The target is an oxidoreductase FAD/NAD(P)-binding domain-containing protein from Embryophyta.

Target sequence: MYVQDKIEEYSDEIFKLLDNGVHIYFCGLKGMMPGIQDSLKKVAEQRGESWEQKLSQLKKNKRWHVEVY

Starting minibinder: QEAIRIFEKLPNAPVSDKSLFLFNIDDGPFLFIFENGRIYFDASSEEVSDIFRRVLREEGVEIEADDPISARISPRGARRVLRDFIRELERLLQ

All structures and binding effects described here are computed predictions, not measurements.

The first step is I6A, in the binder's first helix, where Ile6 rests against the target's Cys27, Glu67 and Tyr69. With I6A in place, the binder is predicted to outbind the starting design by a wide margin. Ala6 keeps the contacts with Glu67 and Tyr69, and the binder's Leu10 and Pro11 now reach target His65. A smaller side chain probably lets the helix and the following loop settle better against the target. This variant becomes the parent sequence, on which further swaps are made.

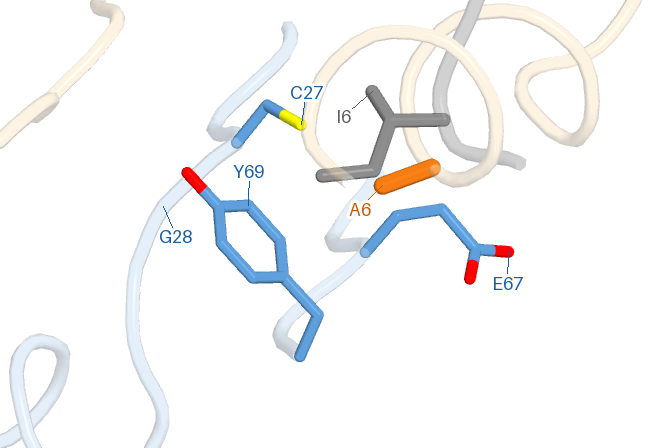
I6A beside target Cys27, Gly28, Glu67 and Tyr69, with the old side chain in gray, the new one in orange and target residues in blue. Dashes in these pictures mark polar contacts in a single prediction; the discussion ignores those that don't recur across predictions.

Step 2, F21W, alters the binder's first strand, where Phe21 lies against target Tyr25. The variant is predicted to associate less readily than the parent sequence. Trp21 meets the same tyrosine and finds no additional partner, so the larger ring may be harder to accommodate while offering nothing in return.

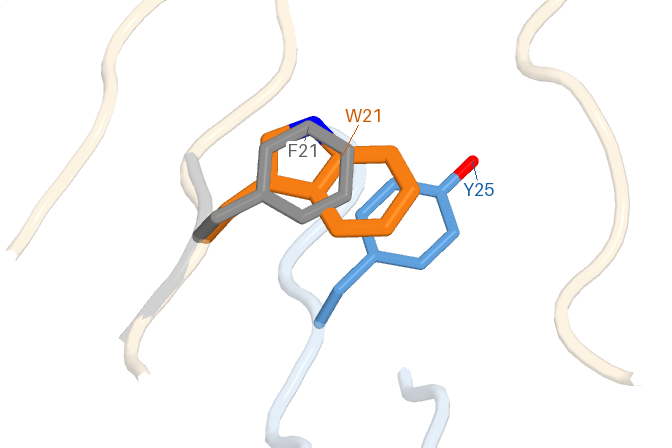
F21W next to target Tyr25.

Step 3 combines A6P and D42H. The binder's Ala6 touches target Glu67 and Tyr69, while its Asp42, on the third strand, forms a salt bridge with target Lys6 and a hydrogen bond with target Tyr10. In this variant, the modelled interaction is greatly weakened. Pro6 keeps only Tyr69, which the binder's Glu2 and Ala3 no longer reach. His42 hydrogen-bonds to Lys6 but loses the salt bridge and the bond to Tyr10. Either a helix distorted by proline or the missing charge pair could be responsible.

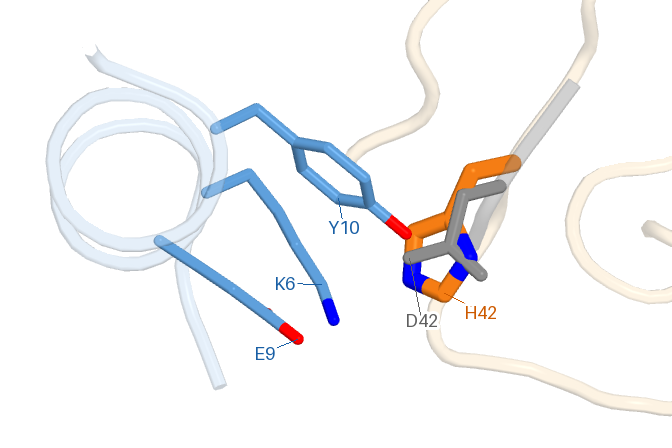
D42H among target Lys6, Glu9 and Tyr10.

Step 4 makes F23L and P29A. Phe23, on the binder's first strand, contacts target Cys27, and Pro29, on its second, lies against target Met1 and Tyr2. The predicted interface after these swaps is much less stable. Leu23 still meets Cys27, but Ala29 retains only Tyr2. Losing the rigid proline ring may loosen the hold on the start of the target chain, though neither swap is tested alone.

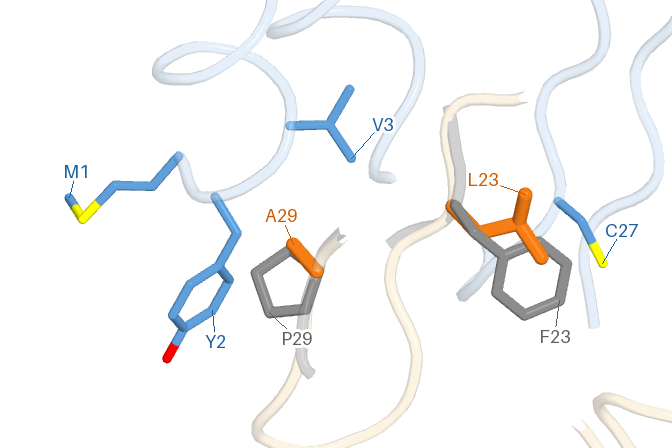
F23L and P29A with target Met1, Tyr2, Val3 and Cys27.

Step 5 pairs P11V with F21I. Both original binder residues touch target Tyr25; Pro11, in a loop, also hydrogen-bonds to it through the backbone and contacts target His65. The computed affinity trails that of the parent sequence. Ile21 stays on Tyr25, whereas Val11 has no lasting contact with the target, and the binder's Leu10 leaves target His65 and Glu67. Proline may hold this loop in a useful shape, although F21I could share the blame.

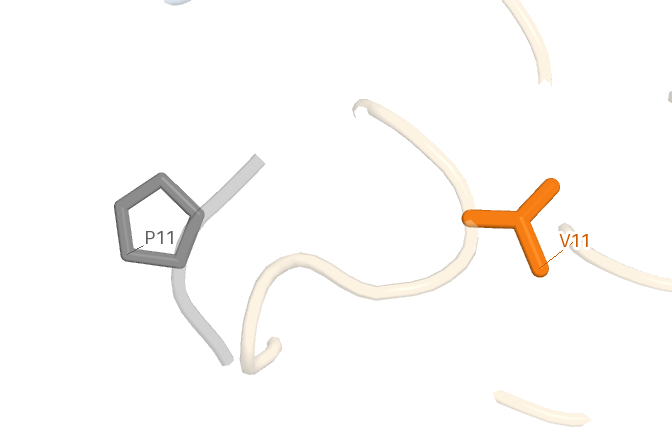
P11V, with the old binder laid onto the new pose and no target residue near enough to draw.

Step 6 introduces F7W and L20F. The binder's helical Phe7 only grazes target Cys27, while its first-strand Leu20 sits against target Ile14 and Ile24. With both swaps in place, the binder is expected to fall far short of the parent sequence. Trp7 engages target Cys27 and Tyr69, and Phe20 keeps the leucine's partners, but the binder's loop loses target His65. The added bulk at either site may shift neighbouring residues out of place.

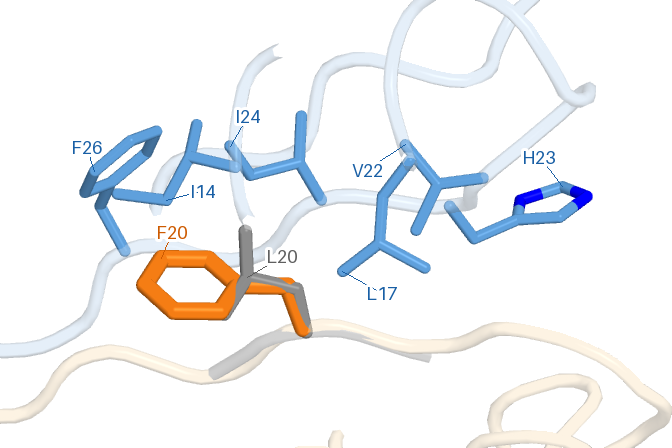
L20F surrounded by target Ile14, Leu17, Val22, His23, Ile24 and Phe26.

Step 7, A3L with A6R, replaces two alanines of the binder's first helix. Both touch target Tyr69, and Ala6 also touches target Glu67. The variant is predicted to associate far less readily than the parent sequence. Arg6 gains a salt bridge to Glu67 and a hydrogen bond to the backbone of target Val68, while Leu3 contacts target Cys27 instead of Tyr69. A close fit of this helix face plausibly matters more than the added polar bonds.

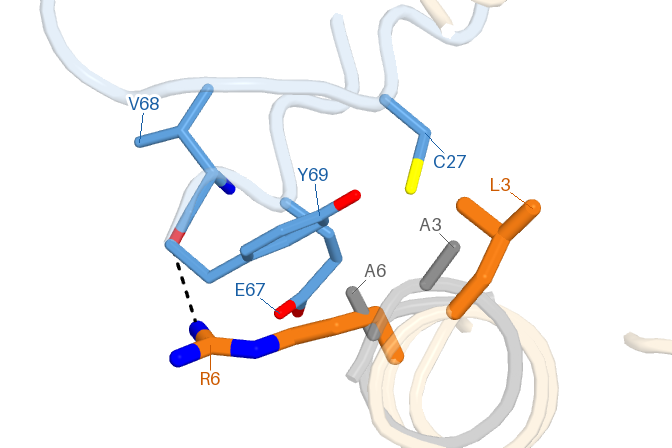
A3L and A6R with target Cys27, Glu67, Val68 and Tyr69.

Step 8, E35R, reverses a charge on the binder's second strand, where Glu35 just brushes target Leu17. In the E35R variant, the computed interaction is weakened. Arg35 is equally peripheral, and the contacts at this position do not explain the decline.

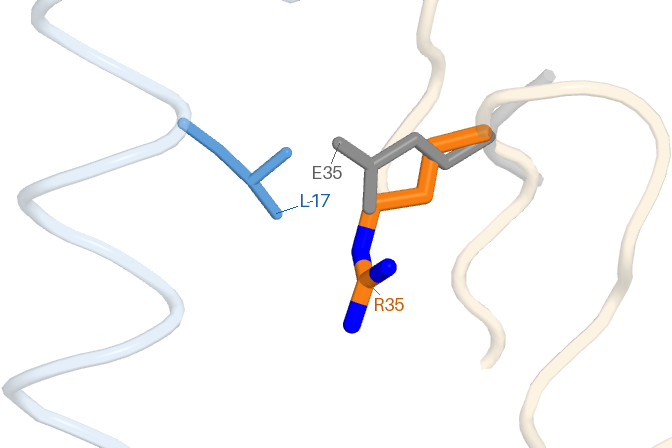
E35R near target Leu17.

Step 9 joins F7I and N24F. The binder's Phe7 skims target Cys27. Its Asn24, on the first strand, touches target Val3 and Met32 and hydrogen-bonds to the backbones of target Val3 and Cys27. The modelled interface after these swaps is far less stable. Ile7 remains marginal, while Phe24 meets a broad patch of the target that includes Phe26, Leu29, Met33 and Ile36. Contacts with target His65 and Ile7 disappear, suggesting that the ring may be housed at the expense of the fit elsewhere, though F7I could also contribute.

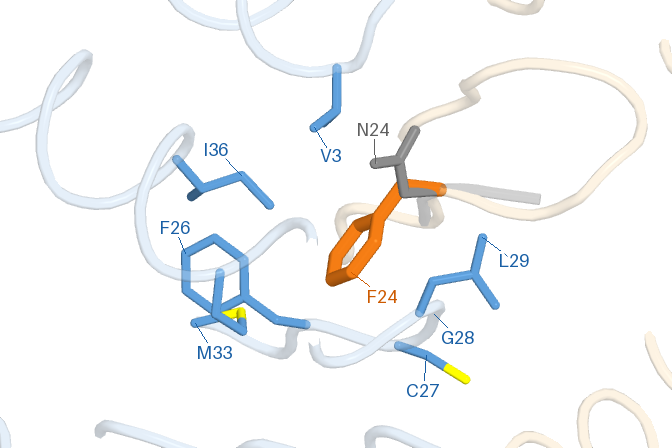
N24F amid target Val3, Phe26, Cys27, Gly28, Leu29, Met33 and Ile36.

Step 10 is F7T, again at the helix residue that lightly meets target Cys27. The predicted affinity conferred by F7T lies far below that of the parent sequence. Thr7 makes only glancing contact with target Cys27 and Tyr69. The binder's Lys9 loses target Glu67, and its Leu10 and Pro11 lose target His65. Since tryptophan and isoleucine here also accompany the loss of His65, Phe7 may help position the helix and loop despite making little direct contact.

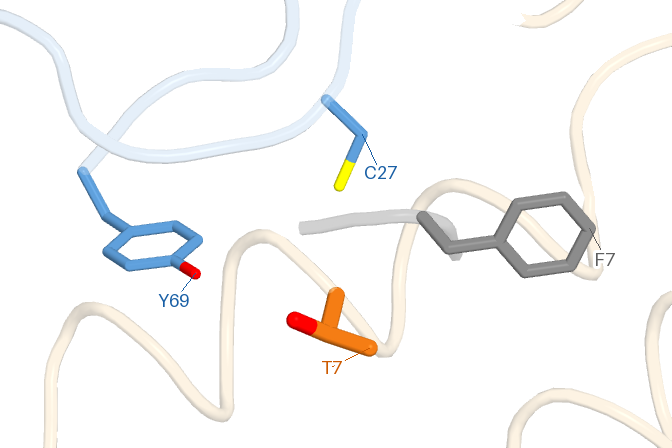
F7T beside target Cys27 and Tyr69.

Step 11 makes L22I in the binder's first strand, where Leu22 nestles among target Val3, Ile7, Ile24 and Phe26. With L22I in place, the binder is predicted to underperform the parent sequence. Ile22 forms backbone hydrogen bonds with target Tyr25 and Cys27, but of the hydrophobic partners only Phe26 remains. Isoleucine branches closer to the backbone and probably cannot fill this hollow as leucine does.

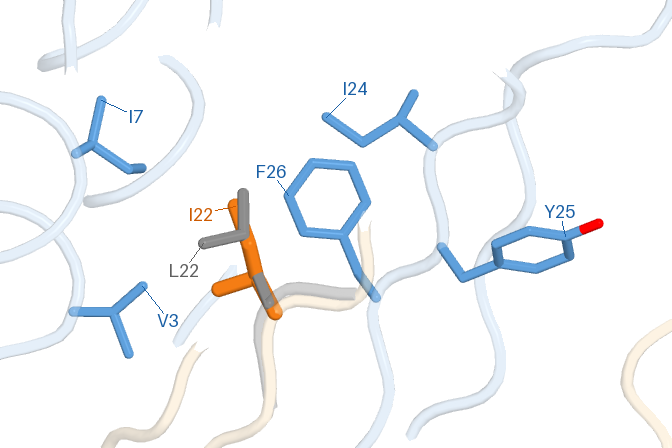
L22I with target Val3, Ile7, Ile24, Tyr25 and Phe26.

Step 12 tests N24F alone, replacing the binder asparagine that lies against target Val3 and Met32. This variant is expected to associate much less readily than the parent sequence. Phe24 spreads over the same hydrophobic patch as in step 9, and the binder's Leu22 again loses target Ile7. The swap is thus enough by itself to cause a large predicted loss, and its many new contacts may reflect crowding more than a good fit.

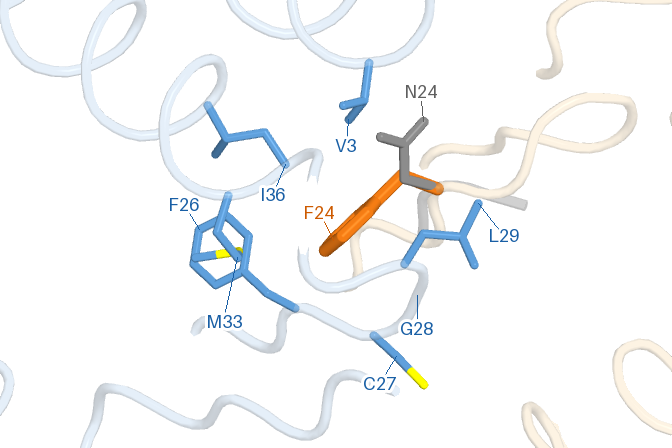
N24F as a single swap, with target Val3, Phe26, Cys27, Leu29, Met33 and Ile36.

Step 13 combines F23E and P29S, at the binder residues that contact target Cys27 and the target's Met1 and Tyr2, respectively. In this variant, the predicted interaction is sharply weakened. Glu23 still touches Cys27, but the binder's Asn24 loses its backbone hydrogen bond to that residue, and Ser29 gives up Met1. A charge beside the cysteine may be costly to bury. The lost Met1 contact also echoes step 4, which hints at a role for the proline without isolating it.

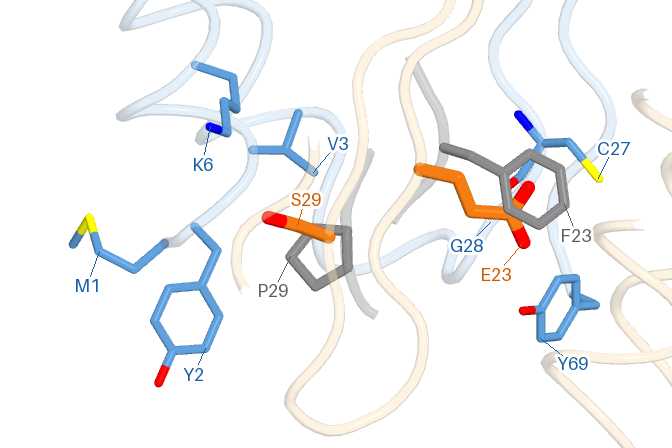
F23E and P29S with target Met1, Tyr2, Val3, Lys6, Cys27, Gly28 and Tyr69.

Step 14 brings in K18M and F30Y. On the binder's first strand, Lys18 touches target Leu17, Asn20 and Val22 and pairs its backbone with target His23; on the second, Phe30 grazes target Val3. The computed interface after these swaps is much less stable. Met18 preserves the lysine's contacts, and Tyr30 has no consistent partner on the target. Such modest changes do not account for the size of the drop.

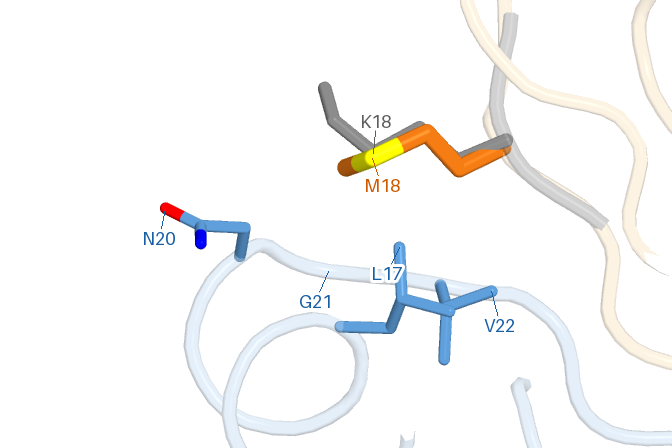
K18M alongside target Leu17, Asn20, Gly21 and Val22.

Step 15 is A3K, where the binder's helix meets target Tyr69 through Ala3. The expected affinity conferred by A3K trails that of the parent sequence. Lys3 still reaches Tyr69, but the binder's loop comes away from target His65 and its Leu22 from target Ile7. As may happen with leucine in step 7, a longer side chain here seems to alter how the helix sits.

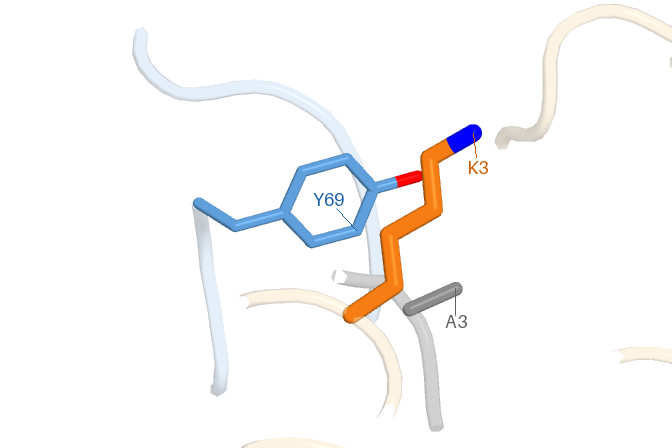
A3K next to target Tyr69.

Step 16 makes L20I and F23A, both on the binder's first strand. Leu20 contacts target Ile14 and Ile24, and Phe23 contacts target Cys27. With these swaps in place, the binder is predicted to outbind the parent sequence. Ile20 keeps its partners and backbone bonds while adding target Leu17 and Val22. Ala23 stays on Cys27, which the binder's Phe21 now also reaches, although its Asn24 loses target Val3. Isoleucine may suit this hydrophobic patch better, and alanine may make room for Phe21, but their contributions cannot be separated. Both swaps join I6A in the new parent sequence.

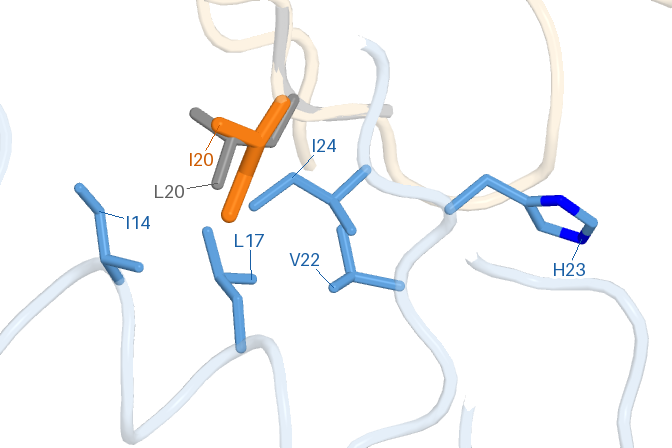
L20I among target Ile14, Leu17, Val22, His23 and Ile24.

Step 17 pairs S19A with E35N. The binder's Ser19, on the first strand, touches target Tyr25, and its Glu35 lies against target Leu17, near the like charge of target Glu13. In this variant, the modelled interaction is greatly weakened. Asn35 removes the repulsion but scarcely reaches either residue. Ala19 stays on Tyr25, yet the binder's Pro11 loses its hydrogen bond to that tyrosine and its Ala13 loses contact too. Looser packing around Tyr25 and Leu17 may outweigh any electrostatic relief.

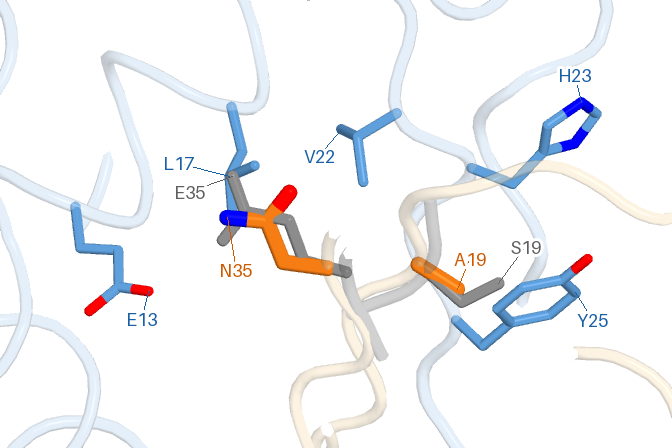
S19A and E35N with target Glu13, Leu17, Val22, His23 and Tyr25.

Step 18 tests P11V alone, replacing the binder's loop proline that hydrogen-bonds to target Tyr25 and touches target His65. The predicted interface after P11V is less stable. Val11 again makes no persistent contact, and the binder's Leu10 loses His65 while its Ser19 loses Tyr25. This supports the inference from step 5 that proline shapes the loop for these contacts.

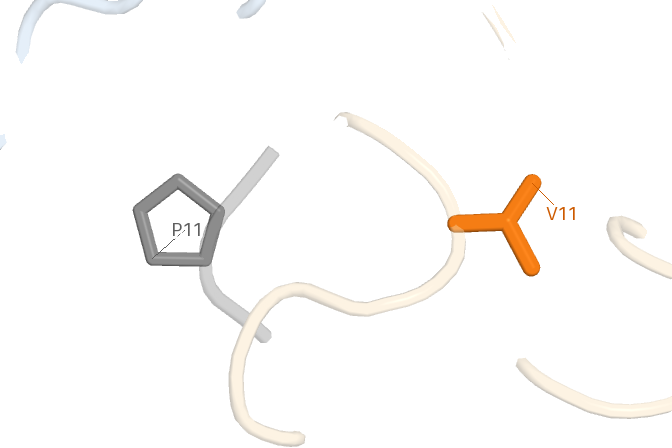
P11V as a single swap, with the old binder overlaid on the new pose and no target residue within drawing range.

The best design overall comes from step 16. It carries I6A, L20I and F23A and is predicted to bind far better than the starting minibinder.

Final sequence: QEAIRAFEKLPNAPVSDKSIFLANIDDGPFLFIFENGRIYFDASSEEVSDIFRRVLREEGVEIEADDPISARISPRGARRVLRDFIRELERLLQ

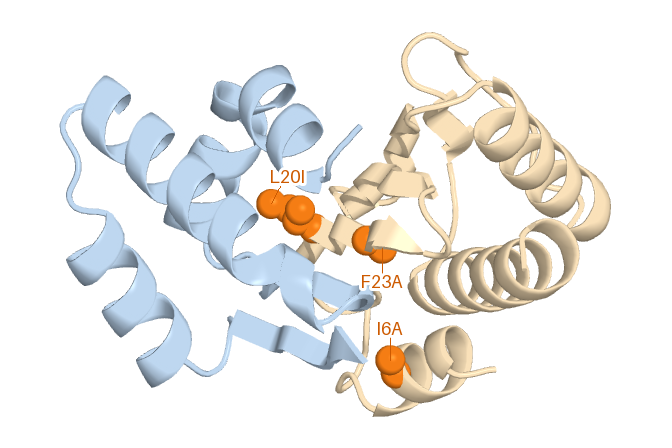
The whole final complex, with the target in pale blue, the binder in pale orange and the side chains changed by I6A, L20I and F23A as orange spheres.

Against this target, the predictions favor a binder strand, here residues 18 to 24, that pairs its backbone with target His23, Tyr25 and Cys27. One face of that strand needs aliphatic side chains of suitable shape: Ile20 for target Ile14, Leu17, Val22 and Ile24, and Leu22 for target Val3, Ile7 and Phe26. On the other face, the binder's Phe21 covers target Tyr25 and Cys27, and alanine suffices at position 23, at least alongside Ile20.

The predictions also favor small residues at binder positions 3 and 6, facing target Glu67 and Tyr69, with Phe7 retained in the helix and Pro11 in the loop by target Tyr25 and His65. The binder's Glu35 is preferred over arginine beside target Leu17. Its Pro29, at the start of the target chain, and its Asp42, opposite target Lys6 and Tyr10, also seem worth keeping, though that evidence comes from paired swaps. The changes to avoid are long side chains on the helix face, loss of the loop proline, isoleucine at binder position 22, tryptophan at 21 and phenylalanine at 24. Extra contacts at one residue are a poor guide to predicted affinity when they disturb the fit of the rest.